The target is a DUF3617 family protein from a Verrucomicrobiota bacterium.

Target sequence: MNLNPGYIWKRGWAVLVLCMLALGSASARAGDFKFEAQLVWATDDEKSPDNKHKPVDEETRKVFENLPLKWKHFFEVKRETSTVSKGGSKKMAMSERCSIEIRHIEGQKFEVTLFGSKDKVCSKQTQTLEKGKSLVVGGNAPNKTAWLVVLKRIE

Starting nanobody, numbered sequentially along the chain: QVQLVESGGGLVQAGGSLRLSCAASGRTFGISLTAWFRQAPGKEREFVAAVHSGGSTNYADSVKGRFTISRDNAKNTVFLQMNSLKPEDTAVYYCAAIPYRQTPPLITIEIYWGQGTQVTVSS

Here is the predicted structure of the unmutated complex.
């Protein structure tokens, strides 16, 4: 009646350990959330003033082009990835004049704070951010331009 | 919160037609744009079509004349009519709903995604 459960588990454990080590490396931080932030320069000029800036990806460009925004061209200035612990927070400095902070509240609910120059709070919002959701926050800048932060939850 | 329910995907022969639906529920007022994107295996997600709340539309060049996007304002539902389907149209099709708010000087854009629906066009 009784097969040796430990023997079966030991053989299955060896195979499972190899599979779980590979999967565990990808999923060991199940309580953590991963975010990617892009600082985007919005302008009517066809070319960025800095040749190191590149156009935003097609997904982002097509969303912006199809909204009634003032600007015709969008350039990625900086991209940064960060991890937010369960119940924790993380602040990303995107430029000298722009920072974004993500604070985990509960479940998939986060508080997103946009800071301007000298850490002045420009916007504070509570958002449900499921894996894959994007949130764009920002506003007008001098000379008919804008700074936008594209925040995406990737894990 | 906006929830998106996609339907209408499936298997079809080349030259055939499918109609995709994207029904939005939850906080649906203020959605400025609804769009379809698609992703074929090994490729980046690409734009297919969009409809603005005011009714204007935009299409990727690869689908113009074959696909039509439309919206039922009363039901918060967007349709993609896909005619003259080709094997290269095979992809997972994603609906995106994009509310847009501007409270000067602040701009907020949210991008909600559906789970995707498979379209397979066999030759």
């Amino acid at each position: 009646m009784n097969l040796n459960p430990g023997y079966i588990w030991k053989r299955g454990w060896a195979v499972l350990v190899l599979c779980m080590l590979a999967l565990g490396s990808a999923s060991a931080r199940a309580g953590d959330f991963k975010f990617e932030a892009q600082l985007v320069w919005a302008t009517d000029d066809e070319k960025s003033p800095d040749n190191k800036h590149k156009p935003v990806d097609e997904e982002t460009r097509k969303v912006f082009e199809n909204l009634p925004l003032k600007w015709k061209h969008f350039f990625e200035v900086k991209r940064e990835t960060s991890t937010v612990s369960k119940g924790g927070s993380k602040k990303m400095a995107m430029s000298e004049r722009c920072s974004i902070e993500i604070r985990h509240i509960e479940g998939q609910k986060f508080e997103v704070t946009l800071f301007g120059s000298k850490d002045k709070v420009c916007s504070k919002q509570t958002q449900t951010l499921e894996k894959g959701k994007s949130l764009v926050v920002g506003g007008n800048a001098p000379n008919k331009t804008a700074w936008l932060v594209v925040l995406k939850r990737i894990e | 919160q906006v929830q998106l329910v996609e339907s209408g995907g499936g298997l079809v022969q080349a030259g055939g037609s499918l109609r995709l639906s994207c029904a939005a529920s939850g906080r649906t007022f203020g959605i400025s744009l609804t769009a379809w994107f698609r992703q074929a295996p090994g490729k980046e997600r690409e734009f297919v079509a969009a409809v603005h709340s005011g009714g204007s539309t935009n299409y990727a060049d690869s689908v113009k004349g074959r696909f039509t996007i439309s919206r039922d304002n009363a039901k918060n539902t967007v349709f993609l009519q896909m005619n003259s389907l080709k094997p290269e149209d095979t992809a997972v099709y994603y609906c995106a709903a994009i509310p847009y708010r501007q409270t000067p000087p602040l701009i907020t854009i949210e991008i909600y995604w559906g789970q995707g629906t498979q379209v397979t066009v066999s030759s």

Every structure and outcome here is a model's prediction of the interface, and none is a laboratory measurement.

The first step puts aspartate in place of Asn58, in the binder's CDR2, and the variant is predicted to bind much more weakly. Asn58 hydrogen-bonds to Asn66 on a target helix. Aspartate keeps the shape and adds a negative charge, but the model cannot place this variant reliably, so the cause is unclear.

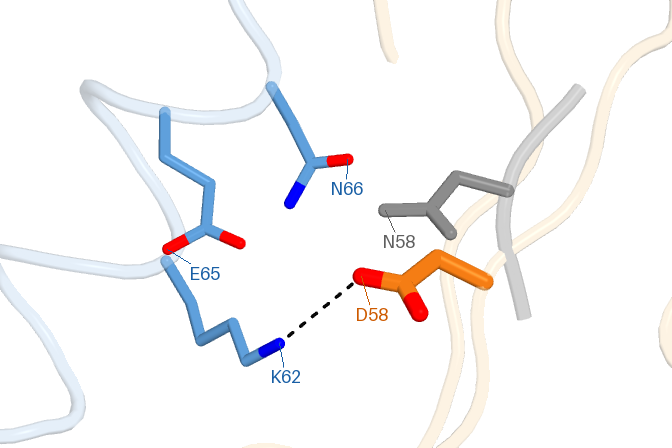
Aspartate in place of Asn58 near target Lys62, Glu65 and Asn66, with the old side chain gray, the new one orange and target residues blue. Dashes in these pictures mark polar contacts in a single prediction; the description keeps to bonds found in a majority of the models.

With leucine in place of Tyr100, in CDR3, the nanobody is predicted to bind more tightly. The tyrosine rests against Leu67, Pro68 and Leu69 in a target loop. Leucine keeps Pro68 and Leu69, while the binder's framework Phe37 gains contact with target Val63. A compact aliphatic side chain may suit this nonpolar stretch better than a ring with a hydroxyl. This variant becomes the baseline.

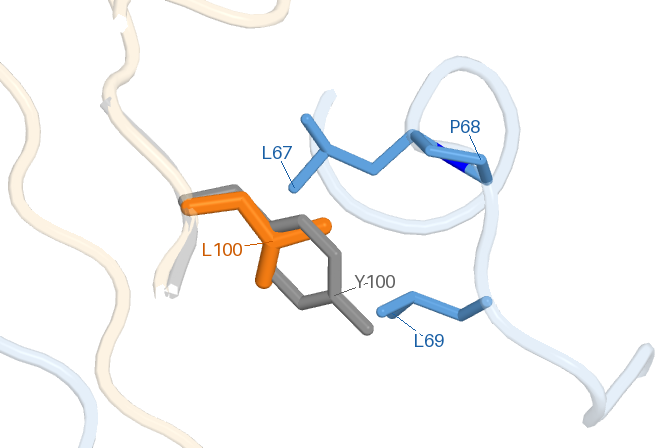
Leucine in place of Tyr100, with target Leu67, Pro68 and Leu69.

Next come valine in place of Thr108 and proline in place of Ile111, both in CDR3. Predicted binding is much weaker, and no dependable pose emerges. Thr108 hydrogen-bonds to target Gln125, while Ile111 touches target Val63 and pairs its backbone with that of target Ser134. Valine lacks a hydroxyl and proline lacks a backbone NH, so either could be responsible.

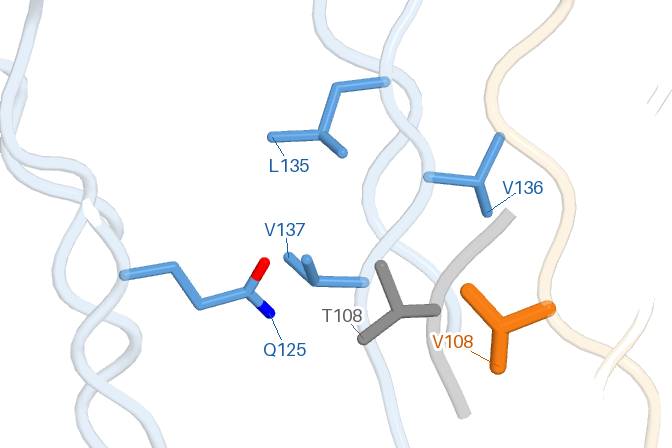
Valine in place of Thr108, laid onto the earlier pose, with target Gln125, Leu135, Val136 and Val137.

Aspartate in place of Asn58 is then tried on the Leu100 baseline, and the result is predicted to bind much more weakly. This time there is a pose: the aspartate keeps the hydrogen bond to target Asn66 and adds a salt bridge to target Lys62. These contacts look favorable and do not explain the loss.

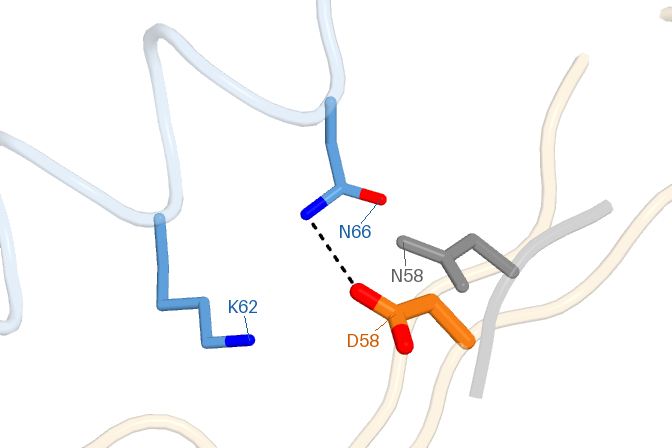
Aspartate in place of Asn58, with target Lys62 and Asn66.

Isoleucine in place of Leu33, in CDR1, gives a design predicted to bind far more weakly. Both side chains lie against target Asn66 and Leu67. Elsewhere, the binder's Ala50 loses touch with Asn66, and its Pro105 loses a backbone hydrogen bond to target Asn140. Branching closer to the backbone may alter how the binder sits on the helix.

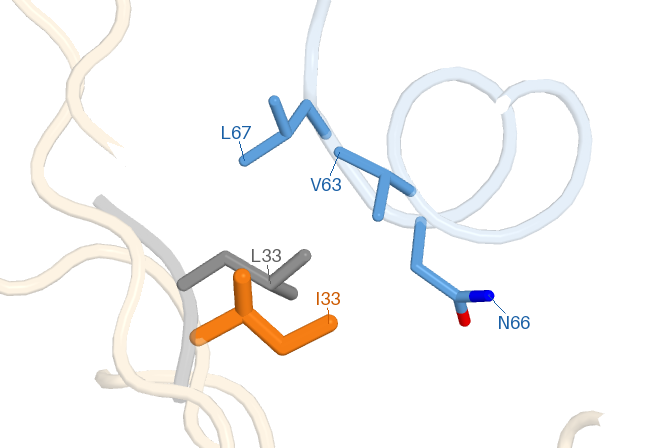
Isoleucine in place of Leu33, with target Val63, Asn66 and Leu67.

The following step puts aspartate in place of Ile107, in CDR3. The variant is expected to bind much more weakly, and its position on the target becomes uncertain. Ile107 leans on target Trp71 and pairs its backbone with target Gly138. A short, charged side chain is probably a poor partner for that aromatic ring.

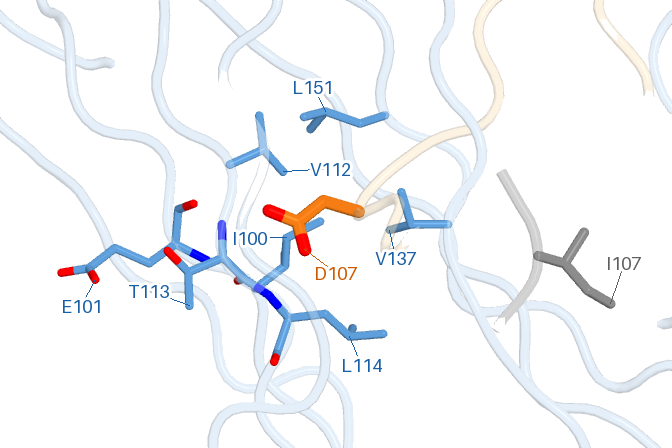
Aspartate in place of Ile107, laid onto the earlier pose, with target residues including Val112, Leu114, Val137 and Leu151.

With methionine in place of Ile107 and leucine in place of Ile109, predicted binding is far weaker, with no trustworthy pose. The original Ile109 nestles against target Phe64, Leu67 and Val136 and pairs with the Val136 backbone. Both replacements are hydrophobic, but neither has isoleucine's beta branching, which favors an extended strand. Shape may therefore matter, though the two effects cannot be separated.

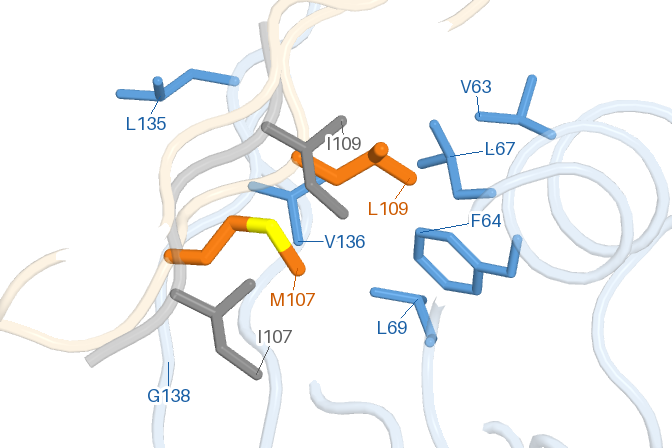
Methionine in place of Ile107 and leucine in place of Ile109, laid onto the earlier pose, with target residues including Phe64, Leu67, Val136 and Gly138.

Alanine in place of Ile107 is predicted to bind much more weakly, and the model settles on no clear arrangement. A methyl group would cover little of target Trp71. Since alanine is neutral, charge alone is unlikely to explain this position's sensitivity, and isoleucine's size and shape probably count.

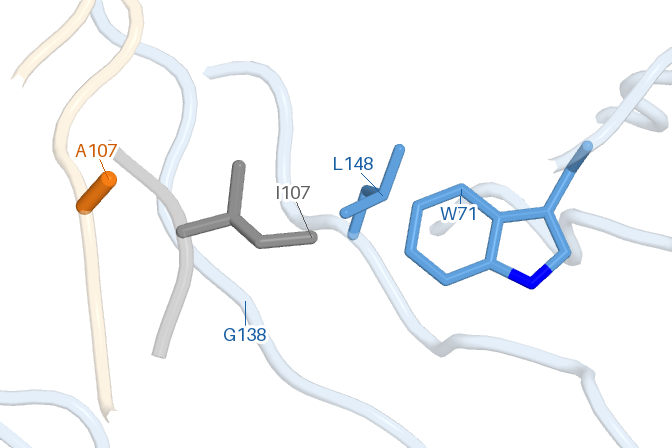
Alanine in place of Ile107, laid onto the earlier pose, with target Trp71, Gly138 and Leu148.

Further along CDR3, leucine in place of Glu110 makes the predicted binding much weaker. The glutamate forms a salt bridge with target Lys133, whereas leucine touches target Gln127 and Leu135. The binder's Leu100 picks up target Leu67, but its Tyr112 loses a hydrogen bond to Lys133. The added nonpolar contact apparently does not repay the lost polar interactions.

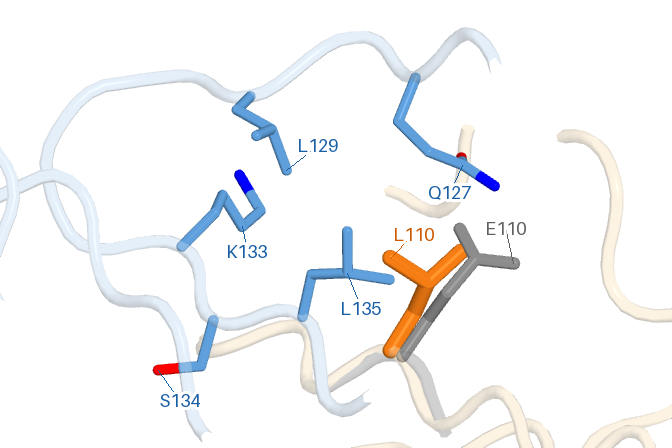
Leucine in place of Glu110, with target residues including Gln127, Lys133 and Leu135.

The next step combines aspartate in place of Asn58 with asparagine in place of Pro105, in CDR3. The pair is predicted to bind more tightly. Asp58 bonds to target Asn66 and forms a salt bridge with Lys62, although it also lies near the like-charged Glu65. Asn105 only grazes target Gly138 to Asn140, without the proline's backbone hydrogen bond. The binder's Phe47 and Ile109 gain target Glu58 and Leu69, respectively, and its Glu46 no longer crowds Glu58, while its Phe37 loses Lys62 and Val63.

Asp58 alone fares poorly on the same baseline, so Asn105 makes the difference in this pairing, perhaps by letting the loop relax. Asn105 is never tested alone, however. Both substitutions enter the baseline.

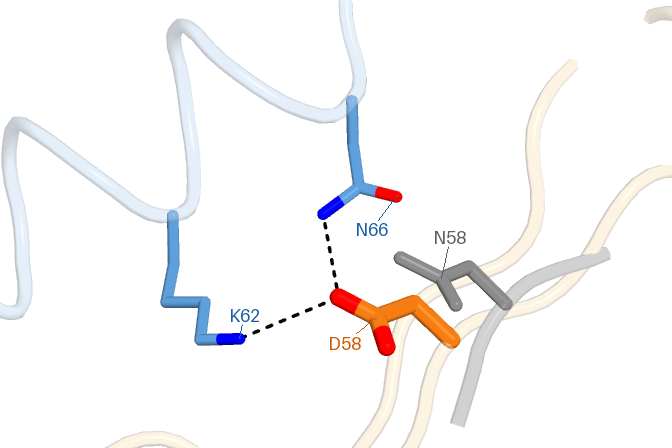
Aspartate in place of Asn58, with target Lys62 and Asn66.

With tyrosine in place of Ile107, the design is predicted to bind far more weakly. In this baseline the isoleucine's only steady contact is its backbone bond to target Gly138. Tyrosine keeps that and reaches target Leu69, Trp71 and Gly139. The pose shifts, though, and the binder's Ile109 and Phe47 lose their newly gained contacts. The ring seems to fit only at a cost to the rest of the interface.

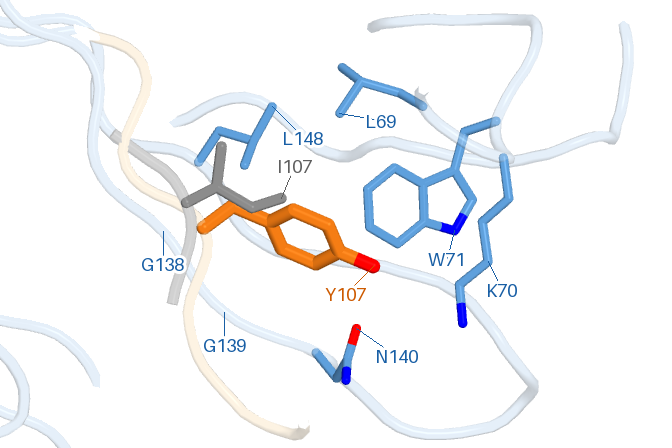
Tyrosine in place of Ile107, with target residues including Leu69, Trp71, Gly138 and Gly139.

Another step puts isoleucine in place of Ser32, in CDR1, and serine in place of Pro104, in CDR3. Much weaker binding is predicted. Ile32 settles against target Leu67 and Pro68, which the serine only brushes, while Ser104 loses the proline's backbone hydrogen bond to target Asn140. A looser CDR3 could outweigh the new packing, but neither substitution is isolated.

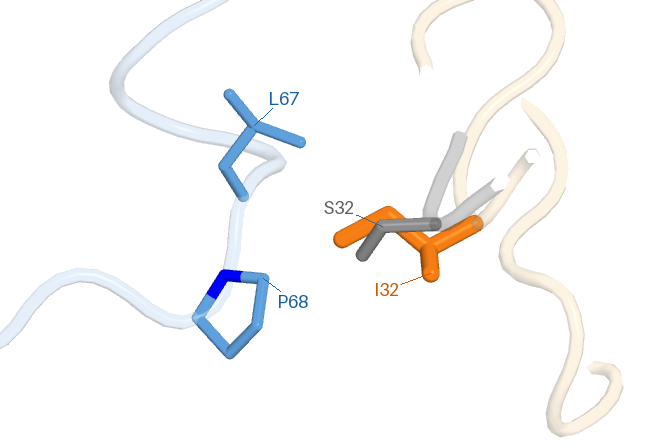
Isoleucine in place of Ser32, with target Leu67 and Pro68.

Tyrosine in place of Ile109 is expected to bind much more weakly, and the model finds no convincing placement. Ile109 is now surrounded by target Phe64, Leu67, Leu69 and Val136. A long, rigid ring with a polar tip probably cannot fit there while preserving the backbone pairing with Val136.

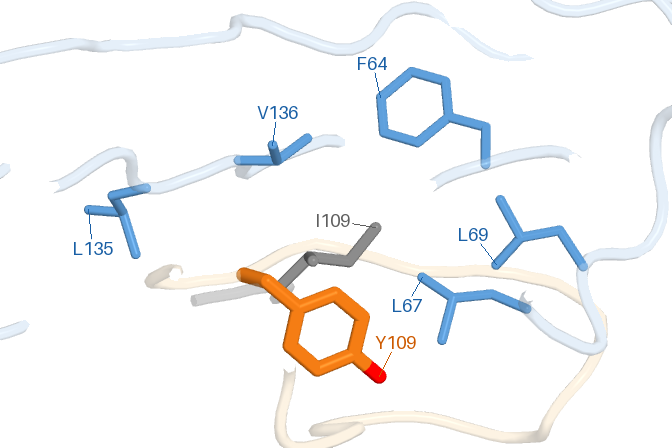
Tyrosine in place of Ile109, laid onto the earlier pose, with target residues including Phe64, Leu67, Leu69 and Val136.

With glutamate in place of Tyr112, at the end of CDR3, the nanobody is predicted to bind about as tightly as before. Both residues lie along target Lys133, and a salt bridge replaces the tyrosine's hydrogen bond. The binder's Arg101 also gains a hydrogen bond to target Gln125. The lysine seems to accept either partner, and the baseline keeps Tyr112.

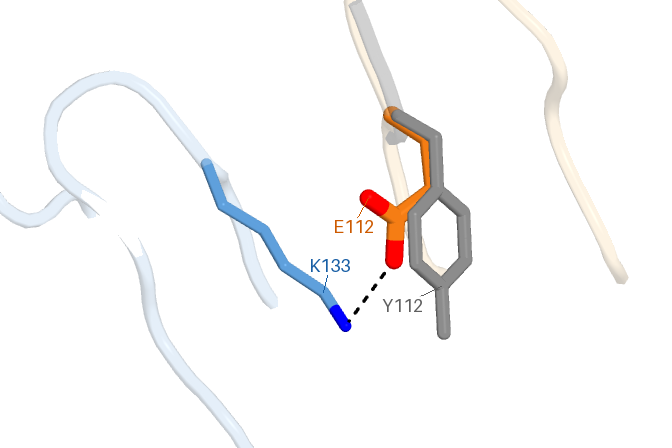
Glutamate in place of Tyr112, with target Lys133.

Proline in place of Leu33 leaves the design predicted to bind far more weakly, without a reliable pose. Here Leu33 covers target Val63, Asn66 and Leu67. Proline has less reach and constrains the CDR1 backbone. Together with the isoleucine result, this suggests that leucine's particular shape matters.

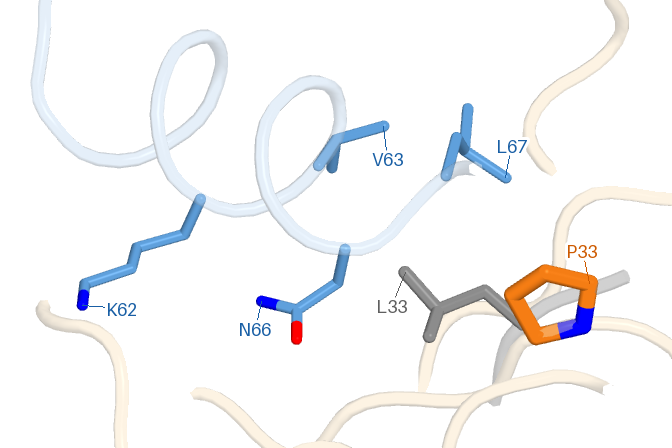
Proline in place of Leu33, laid onto the earlier pose, with target Lys62, Val63, Asn66 and Leu67.

For phenylalanine in place of Pro99, in CDR3, the prediction is tighter binding. Neither residue makes lasting contact with the target, so the effect is presumably indirect, perhaps through the loop's shape. The binder's Phe37 regains target Lys62 and Val63, and its Asp58 is no longer close to target Glu65. Against that, its Ile109 loses Leu69, its Ile111 loses Val63, and its Glu46 again approaches target Glu58. These mixed changes offer no clear explanation. Phe99 joins the baseline.

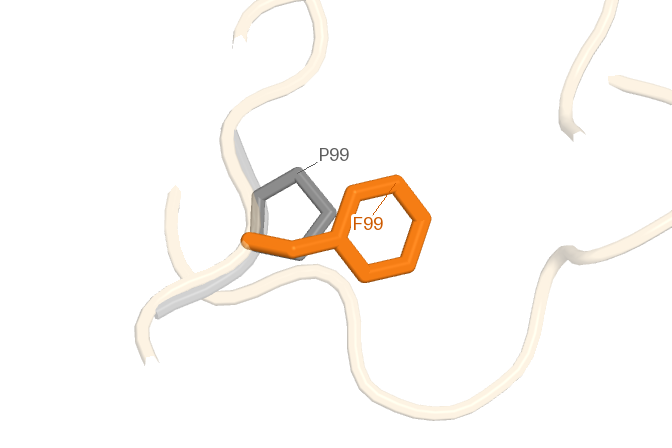
Phenylalanine in place of Pro99, with no target residue close enough to be drawn.

With phenylalanine in place of Ile98 and tryptophan in place of Ile109, both in CDR3, the variant is predicted to bind much more weakly and cannot be placed with confidence. Ile98 touches target Val63 and Leu67, next to the patch that Ile109 occupies. Larger rings may overcrowd this shared surface, though neither can be blamed individually.

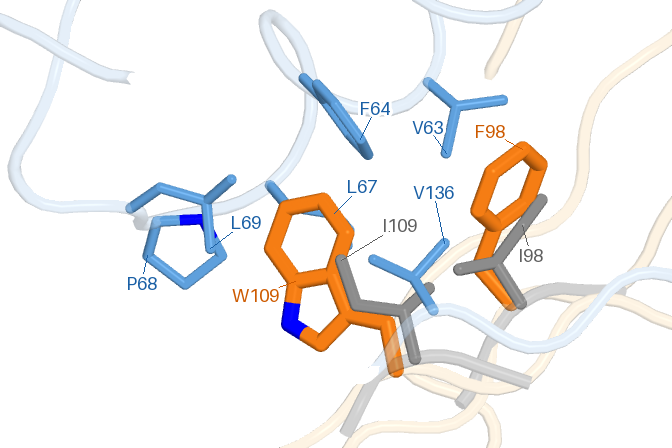
Phenylalanine in place of Ile98 and tryptophan in place of Ile109, laid onto the earlier pose, with target residues including Val63, Phe64, Leu67 and Val136.

The best design overall carries Asp58, Phe99, Leu100 and Asn105. It is predicted to bind much more tightly than the starting nanobody, and its modelled interface is confident.

Final sequence: QVQLVESGGGLVQAGGSLRLSCAASGRTFGISLTAWFRQAPGKEREFVAAVHSGGSTDYADSVKGRFTISRDNAKNTVFLQMNSLKPEDTAVYYCAAIFLRQTPNLITIEIYWGQGTQVTVSS

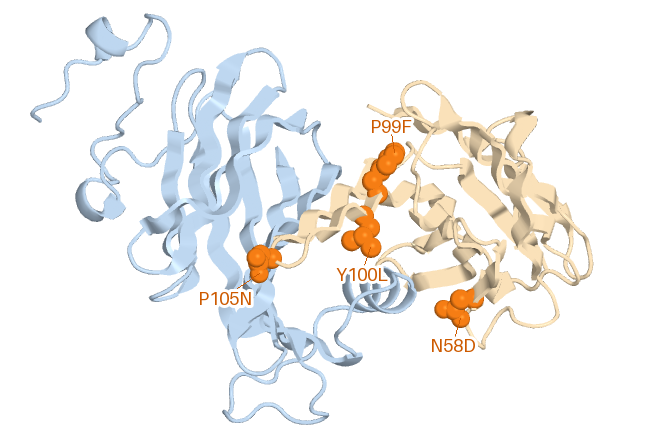
The final complex, with the target pale blue, the binder pale orange and the side chains that differ from the start as orange spheres.

The predictions favor a binder whose CDR3 runs alongside the target's strand, with Ile107, Ile109 and Ile111 pairing their backbones with target Gly138, Val136 and Ser134. They favor isoleucine at 107, against target Trp71, and at 109, against target Phe64, Leu67 and Val136. The neighboring helix and loop suit medium-sized aliphatic side chains, namely the binder's Leu33, Ile98 and Leu100.

Around that core, the models favor polar partners. The binder's Asp58 meets target Lys62 and Asn66, but is favored only alongside Asn105. Thr108 bonds to target Gln125, and tyrosine or glutamate at 112 serves target Lys133 about equally. Glutamate is preferred to leucine at 110, although its salt bridge is absent from the final model. Phenylalanine is preferred to proline at 99, even without touching the target.

The predictions argue against charged, very small or aromatic residues at 107, large rings at 109, isoleucine or proline at 33, and probably proline within the paired strand. Extra local contacts are not enough to favor a substitution when they come at the expense of the surrounding fit.